Client: The site on my target, a bacterial DUF2769 domain-containing protein, features a loop glutamine set between two cysteines. My binder is a nanobody.

Target sequence: MPRVEYNQDNAQKCQCGVCPVQTQSECVKNLMMKMKQMKAQMEQTPENKMPEPKDMPGLYCAIGKAYCQDLDPTKGCVCPTCDVWKENNLKSKYYCQKGNAEVIG

Starting nanobody: QVQLVESGGGLVQPGGSLRLSCVASGFPSEYNLRARYGWFRQAPGKEREGLSRIGSSYYGATSYSDSVKGRFTISRDNAKNTVYLQMNSLKPEDTAVYYCARKDSGYGSSDEYDYWGQGTQVTVSS

Predicted structure:
């Protein structure tokens, strides 16, 4: 059983979408645009599927390092304000750069 | 002062549709993007029931209870600080007061919503 589950419940709690480490990344902006387009298409259906990990600009504590290579680790990580982080008793930060919670805790 | 105000309730025939709105006001703008929301309902003599949730990130992951999955759709417009519940194929058993709730990430217990609206009545009757 993984330390942090990659599922809808954790996705709706995730704070990576507003994290300064990634919000100025052009790669992440493109992923967000793709997800916004996909969400607009799904608005008329009950289905809400998790994207493939490589297309998810979040839940790095579950999936590991960001696929996007242009994140800015000099910005302040918001993991300590995230309910996924709190609920899973995580202790590290910058999972997007360092790996998932199985690797770095 | 912060508040959540629901609107869009009313009387509707079985099979009909309604769209509920929940406007969040007075919250610091930075926290609005971090907030996640839920819709709940309570019928007289029954416990409050969770219906749907929408996430705090731009992705806005959603979930639904089995009782409303396929009929109700939650969405949000961050520019207007508004959350919606589109309710289709309404049934008499959907009659209840509908509430929106907001959780600011990182505050309090992670399994409790911090703010609640006053509610809007939905009545499904012939």
């Amino acid at each position: 059983m993984p330390r942090v589950e990659y599922n809808q419940d954790n996705a709706q709690k995730c704070q990576c979408g507003v994290c300064p480490v990634q919000t100025q990344s052009e790669c992440v902006k493109n992923l967000m645009m793709k997800m916004k387009q996909m969400k607009a298409q799904m608005e008329q259906t009950p289905e809400n599927k998790m994207p493939e990990p490589k297309d998810m600009p979040g839940l790095y504590c579950a999936i590991g390092k960001a696929y996007c290579q242009d994140l800015d680790p000099t910005k302040g990580c918001v993991c300590p304000t995230c309910d996924v982080w709190k609920e899973n008793n995580l202790k590290s930060k910058y999972y997007c750069q360092k790996g998932n919670a199985e690797v770095i805790g | 002062q912060v508040q959540l105000v629901e609107s869009g309730g009313g009387l509707v025939q079985p099979g009909g549709s309604l769209r509920l709105s929940c406007v969040a006001s007075g919250f610091p703008s930075e926290y609005n993007l971090r907030a996640r929301y839920g819709w709940f309902r309570q019928a007289p003599g029954k416990e409050r029931e969770g219906l749907s949730r929408i996430g705090s990130s731009y992705y806005g992951a959603t979930s639904y209870s089995d009782s409303v999955k396929g009929r109700f759709t939650i969405s949000r417009d961050n520019a207007k600080n508004t959350v919606y519940l589109q309710m289709n194929s309404l049934k008499p058993e959907d009659t209840a007061v509908y509430y929106c709730a907001r959780k600011d990430s990182g505050y309090g217990s992670s399994d409790e919503y911090d703010y609640w609206g006053q509610g809007t009545q939905v009545t499904v009757s012939s």

How do they meet?

Consultant: That glutamine is Q15, numbering sequentially along each chain rather than by an antibody scheme. The binder reaches it with R34 in CDR1, S56 in CDR2 and S105 in CDR3. The target also offers methionines M32, M35 and M56, and charged helix residues such as K13 and D83. Every structure and effect here is computed from a prediction of the interface, not measured.

Client: What does Y to F at position 59 do?

Consultant: Predicted affinity is about unchanged. In CDR2, Y59 rests against target M35 and M56, while F59 lies against C14, G17, M32, M35 and P57. The hydroxyl appears dispensable, but the wider contact brings no advantage. The starting design remains the parent, the best so far and the basis for the next candidate.

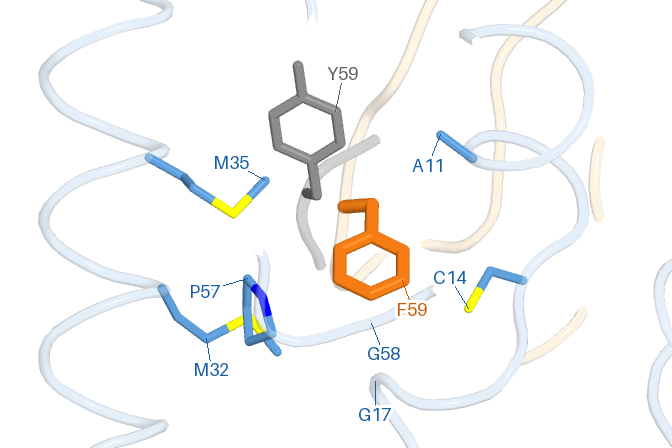
Y to F at position 59, with the old side chain gray, the new one orange, and target residues including M32, M35 and P57 blue. The close-ups each come from a single predicted structure, whose polar contacts are dashed; some don't hold up in repeat predictions, and the text doesn't count them.

Client: And Y to N at position 59, with S to R at position 105?

Consultant: That candidate falls far behind in the prediction, with no reliable placement on the target. In the parent, Y59 meets methionines, and S105 sits against target Q15 and hydrogen bonds to the T81 backbone. Asparagine may be too polar for the first spot, or arginine too large for the second, but the effects cannot be separated. Neither is kept.

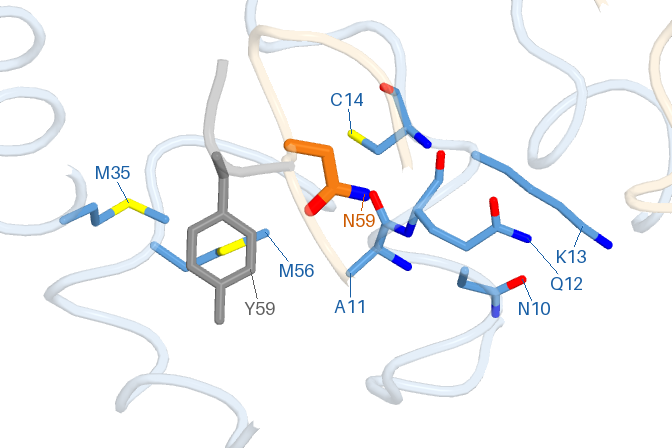
Y to N at position 59, overlaid on the parent's pose near target C14, M35 and M56.

Client: What about S to G at position 57?

Consultant: Predicted affinity increases, and this becomes the parent. The CDR2 serine only grazes target A11, C14 and G17, and the glycine only grazes V18. The gains lie elsewhere, as binder R53 and S63 both form hydrogen bonds to target Q12. Glycine's backbone freedom may let the loop settle more favorably.

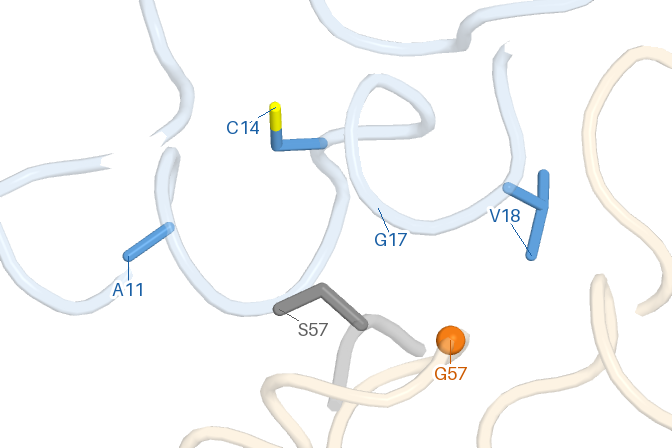
S to G at position 57, with target A11, C14, G17 and V18.

Client: How does Y to F at position 59 fare on this parent?

Consultant: It comes out about level again in the prediction. F59 keeps the tyrosine's contacts with target M35 and M56 and adds A11, M32 and P57. Either ring seems to suit this nonpolar patch, and the parent keeps Y59.

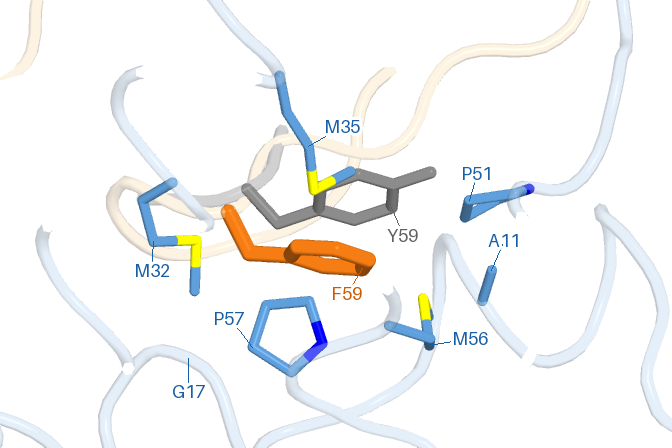
Y to F at position 59, among target A11, M32, M35, M56 and P57.

Client: Suppose we pair G to D at position 60 with Y to S at position 107?

Consultant: The pair is predicted to bind more tightly, and both carry forward. In CDR2, D60 makes the same backbone hydrogen bond to target K39 as the glycine, while position 107 in CDR3 has no lasting contact before or after. Binder K69 gains contact with target P46, but binder G108 loses its hydrogen bond to K86, and S110 lets go of target D83 and E87. A negative charge near K39 might help, though the contacts do not explain the gain and neither substitution can claim it alone.

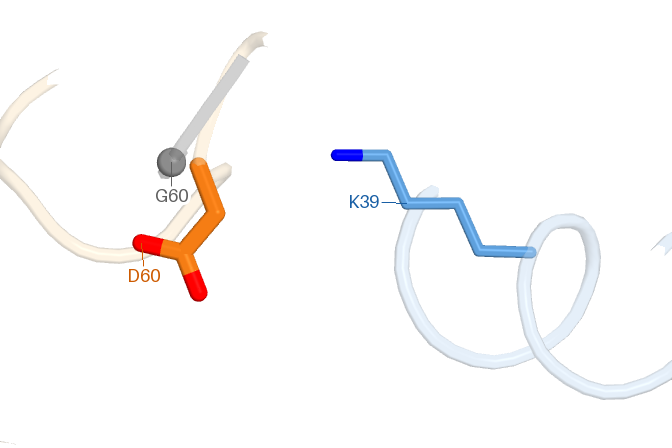
G to D at position 60, beside target K39.

Client: What happens with R to S at position 36, G to S at position 55 and T to Y at position 62?

Consultant: Predicted affinity decreases sharply, and no dependable complex emerges. The parent's R36, in CDR1, lies along target K13 and forms a salt bridge with D83. In CDR2, G55 just brushes target Q12, and T62 brushes Q8, Q12 and N48. Losing the salt bridge is a plausible cause, but so is the added bulk in CDR2. The parent stands.

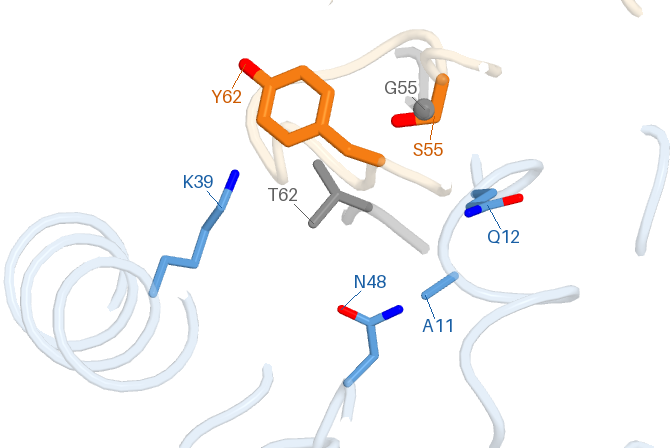
T to Y at position 62 and G to S at position 55, with target A11, Q12, K39 and N48.

Client: And R to E at position 34?

Consultant: It is predicted to bind far more weakly and is dropped. R34 lies against target Q15 and V18 and hydrogen bonds to Q15 through its backbone, whereas the candidate has no trustworthy placement. Glutamate could in principle make that backbone bond, so the loss probably reflects the side chain's shorter reach or reversed charge.

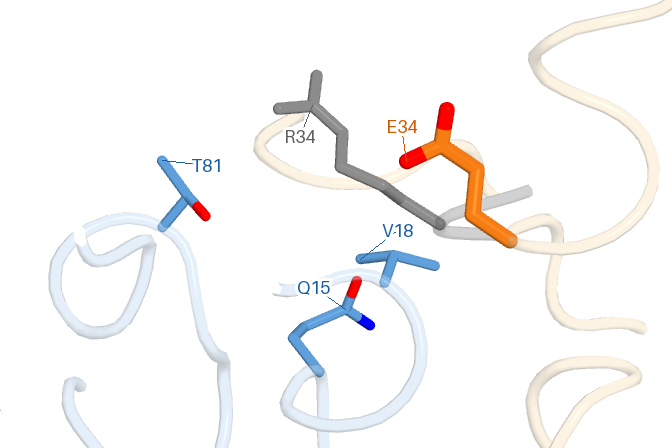
R to E at position 34, with target Q15, V18 and T81.

Client: What does K to Y at position 103 give?

Consultant: A large decrease in predicted affinity, so K103 stays. This CDR3 lysine makes only glancing contact with target D83, yet with tyrosine the binding arrangement becomes uncertain. The contacts alone do not account for that. A positive charge near D83 may matter, or the ring may disturb the loop.

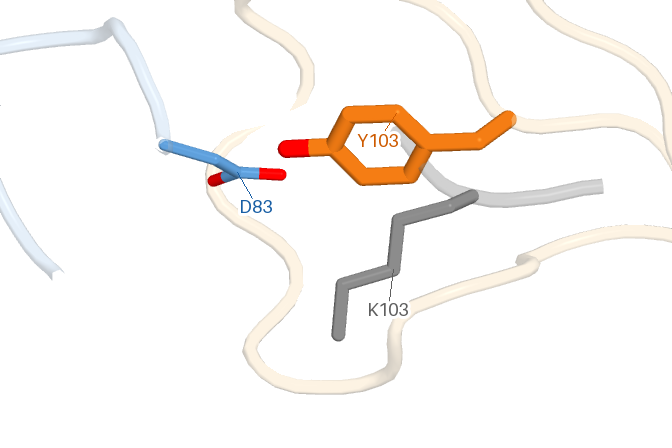
K to Y at position 103, near target D83.

Client: How about R to N at position 36?

Consultant: It comes out far behind in the prediction and is discarded. No clear docking emerges to replace the one in which R36 meets target K13 and D83. Asparagine is short and neutral and cannot form the salt bridge. Since this substitution stands alone, it points directly to the arginine's importance.

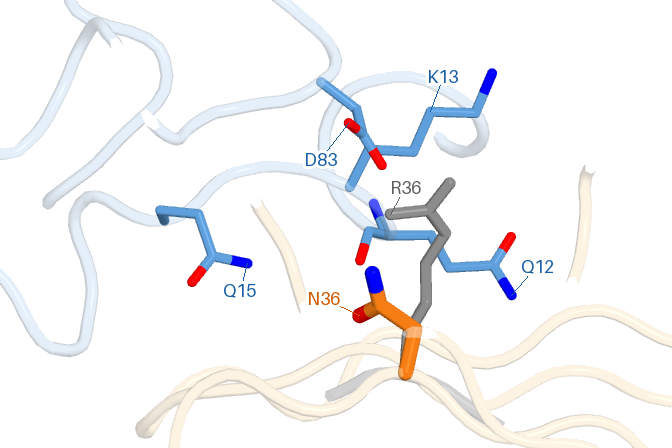
R to N at position 36, with target Q12, K13, Q15 and D83.

Client: And Y to I at position 59?

Consultant: This candidate comes out ahead in the prediction and becomes the parent. The tyrosine touches target M32, M35 and M56, while isoleucine touches G17 and M56. Over in CDR3, binder G106 gains a backbone hydrogen bond to target K86. A branched nonpolar side chain seems to suit the patch too, perhaps by letting the whole binder seat differently.

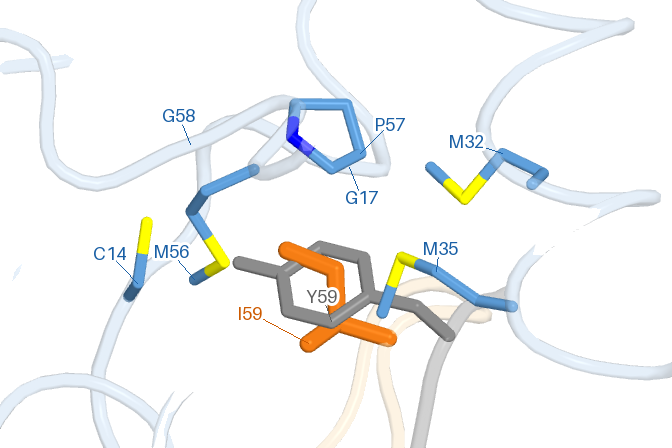
Y to I at position 59, with target G17, M32, M35 and M56.

Client: What about R to K at position 36, G to V at position 57 and K to T at position 103?

Consultant: Predicted affinity decreases steeply, leaving no credible pose, and the parent is retained. Lysine keeps the charge of R36 but may not reproduce its reach to target D83. Valine adds bulk where G57 skims target G17, V18 and M32, and threonine removes a charge near D83. Any of these could be responsible.

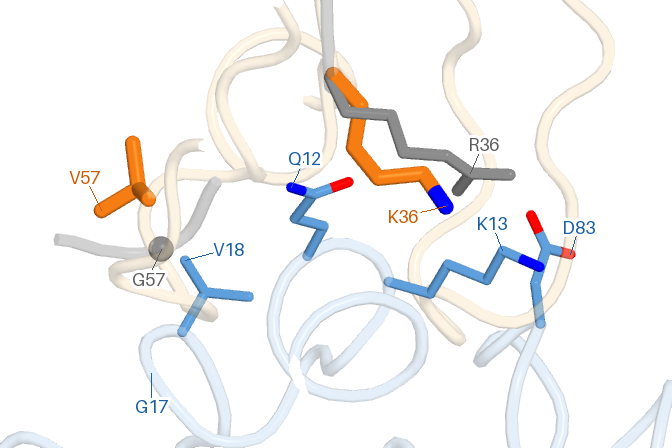
R to K at position 36 and G to V at position 57, overlaid on the parent's pose with target K13, G17, V18 and D83.

Client: What is the effect of S to T at position 56?

Consultant: The candidate is predicted to bind more weakly and is set aside. T56 keeps the serine's hydrogen bond to target Q15 and adds one to the C14 backbone, but binder T62 loses its backbone hydrogen bond to target Q8. The extra methyl group may shift CDR2, so that a local gain carries a cost farther along the loop.

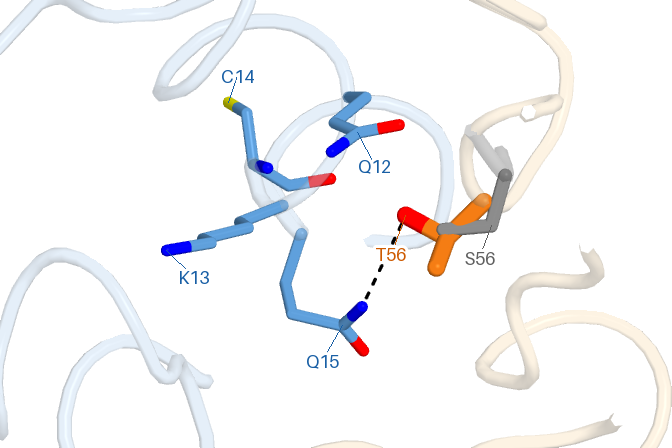
S to T at position 56, with target Q12, K13, C14 and Q15.

Client: Suppose we combine S to G at position 56, I to F at position 59 and A to F at position 61?

Consultant: Predicted affinity increases, and all three enter the parent. G56 trades the serine's bond to target Q15 for a backbone-to-backbone hydrogen bond with Q12. F59 keeps the isoleucine's contacts with target G17 and M56 and adds C14, C16, M32, M35, P57 and G58. Where A61 meets target A11 and Q12, F61 reaches Q8, A11, M35, P51 and M56. Meanwhile, binder Y58 loses target M32, and R36 sits close to the like charge of target K13.

The two rings plausibly cover the methionine patch together, since flexible methionine side chains mold well around aromatics. Still, no single substitution can take the credit, and F59 alone is only level with tyrosine in the earlier predictions.

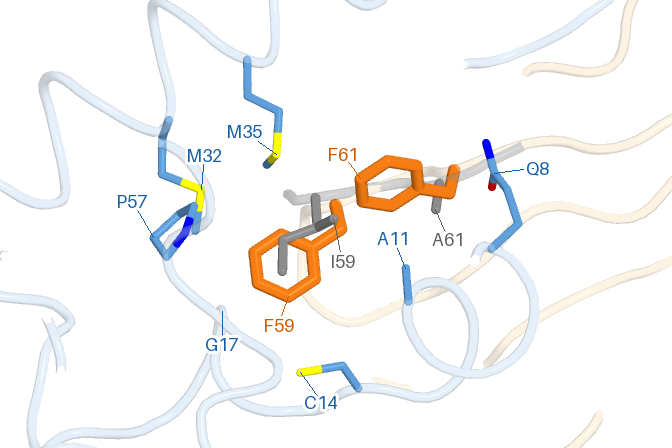
I to F at position 59 and A to F at position 61, with target Q8, A11, M32, M35 and P57.

Client: And S to H at position 105?

Consultant: That comes out behind in the prediction, so S105 remains. The serine hydrogen bonds to target Q15 and the T81 backbone. Histidine keeps Q15, bonds to the K13 backbone and presses against K13 and D83, but gives up T81. Backbone hydrogen bonds from binder R34 to target Q15 and from binder G106 to target D83 also disappear. The larger ring seems to displace its neighbors.

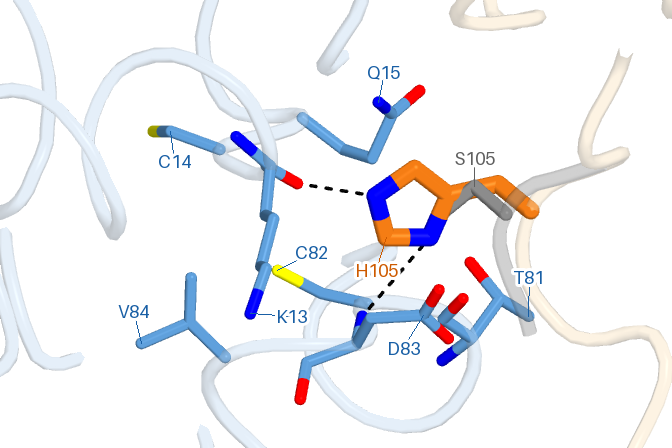
S to H at position 105, with target K13, Q15, T81 and D83.

Client: What about R to S at position 34, R to K at position 36 and T to V at position 62?

Consultant: The combination is predicted to bind much more weakly, with no well-defined complex, and is not kept. It replaces the arginine lying on target Q15 and V18, alters the partner of D83, and removes the hydroxyl from T62, which hydrogen bonds to target N48. The result fits the earlier sensitivity of both arginines, though each substitution's share is unknown.

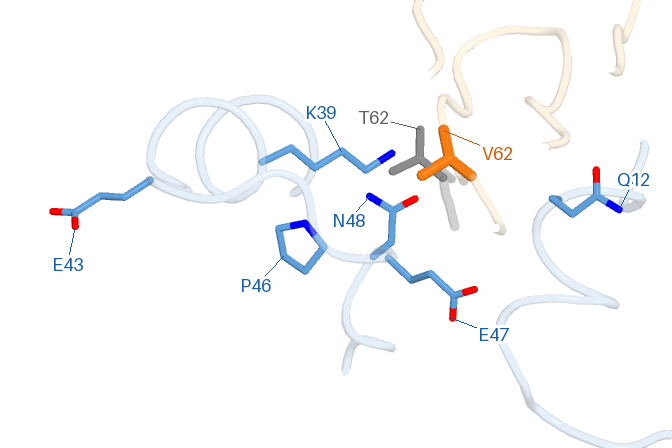
T to V at position 62, with target Q12, K39, P46 and N48.

Client: And R to Y at position 53 with G to L at position 57?

Consultant: Predicted affinity decreases greatly, and the parent is unchanged. In its CDR2, R53 lightly touches target Q12, and G57 skims C14, G17 and V18. The candidate cannot be placed with confidence, and such faint contacts explain little. Leucine may crowd or stiffen the turn, but the tyrosine could equally be at fault.

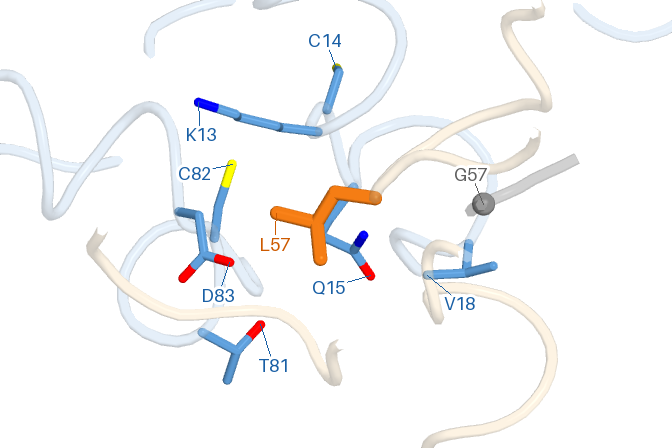
G to L at position 57, overlaid on the parent's pose with target C14, Q15 and V18.

Client: Which design is best overall?

Consultant: The current parent: QVQLVESGGGLVQPGGSLRLSCVASGFPSEYNLRARYGWFRQAPGKEREGLSRIGGGYFDFTSYSDSVKGRFTISRDNAKNTVYLQMNSLKPEDTAVYYCARKDSGSGSSDEYDYWGQGTQVTVSS

It carries S to G at positions 56 and 57, Y to F at position 59, G to D at position 60, A to F at position 61 and Y to S at position 107. It comes out far ahead of the start in the prediction, with a confidently modelled interface.

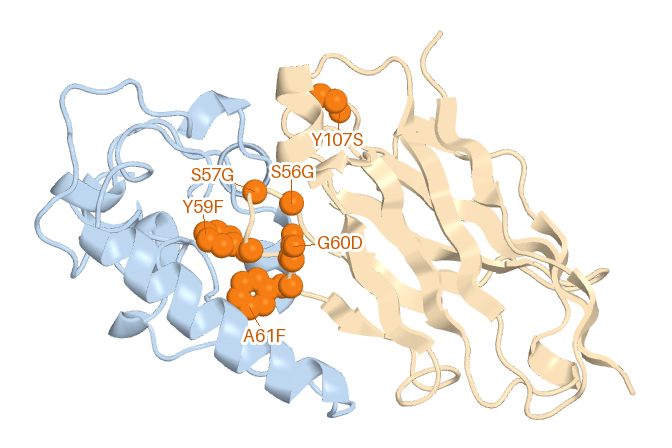
The whole final complex, with the target pale blue, the binder pale orange and the side chains that differ from the start as orange spheres.

Client: So what does this target want from a binder?

Consultant: The predictions favor nonpolar side chains on the target's methionine patch, best supplied here by binder F59 and F61 alongside glycines at 56 and 57. Around them, binder D60, T62 and S63 hydrogen bond to target K39, N48 and Q12, respectively. In CDR1, they favor arginine at 34 against target Q15 and V18, and arginine at 36 bridging to D83. In CDR3, they favor lysine at 103 and a small polar serine at 105, with the G106 backbone bonding to target T81, D83 and K86.

They argue against replacing those positive residues, or enlarging the side chains at 56 and 105. Bulk at 57 and a small polar residue at 59 also look unfavorable, though that evidence comes only from combined substitutions.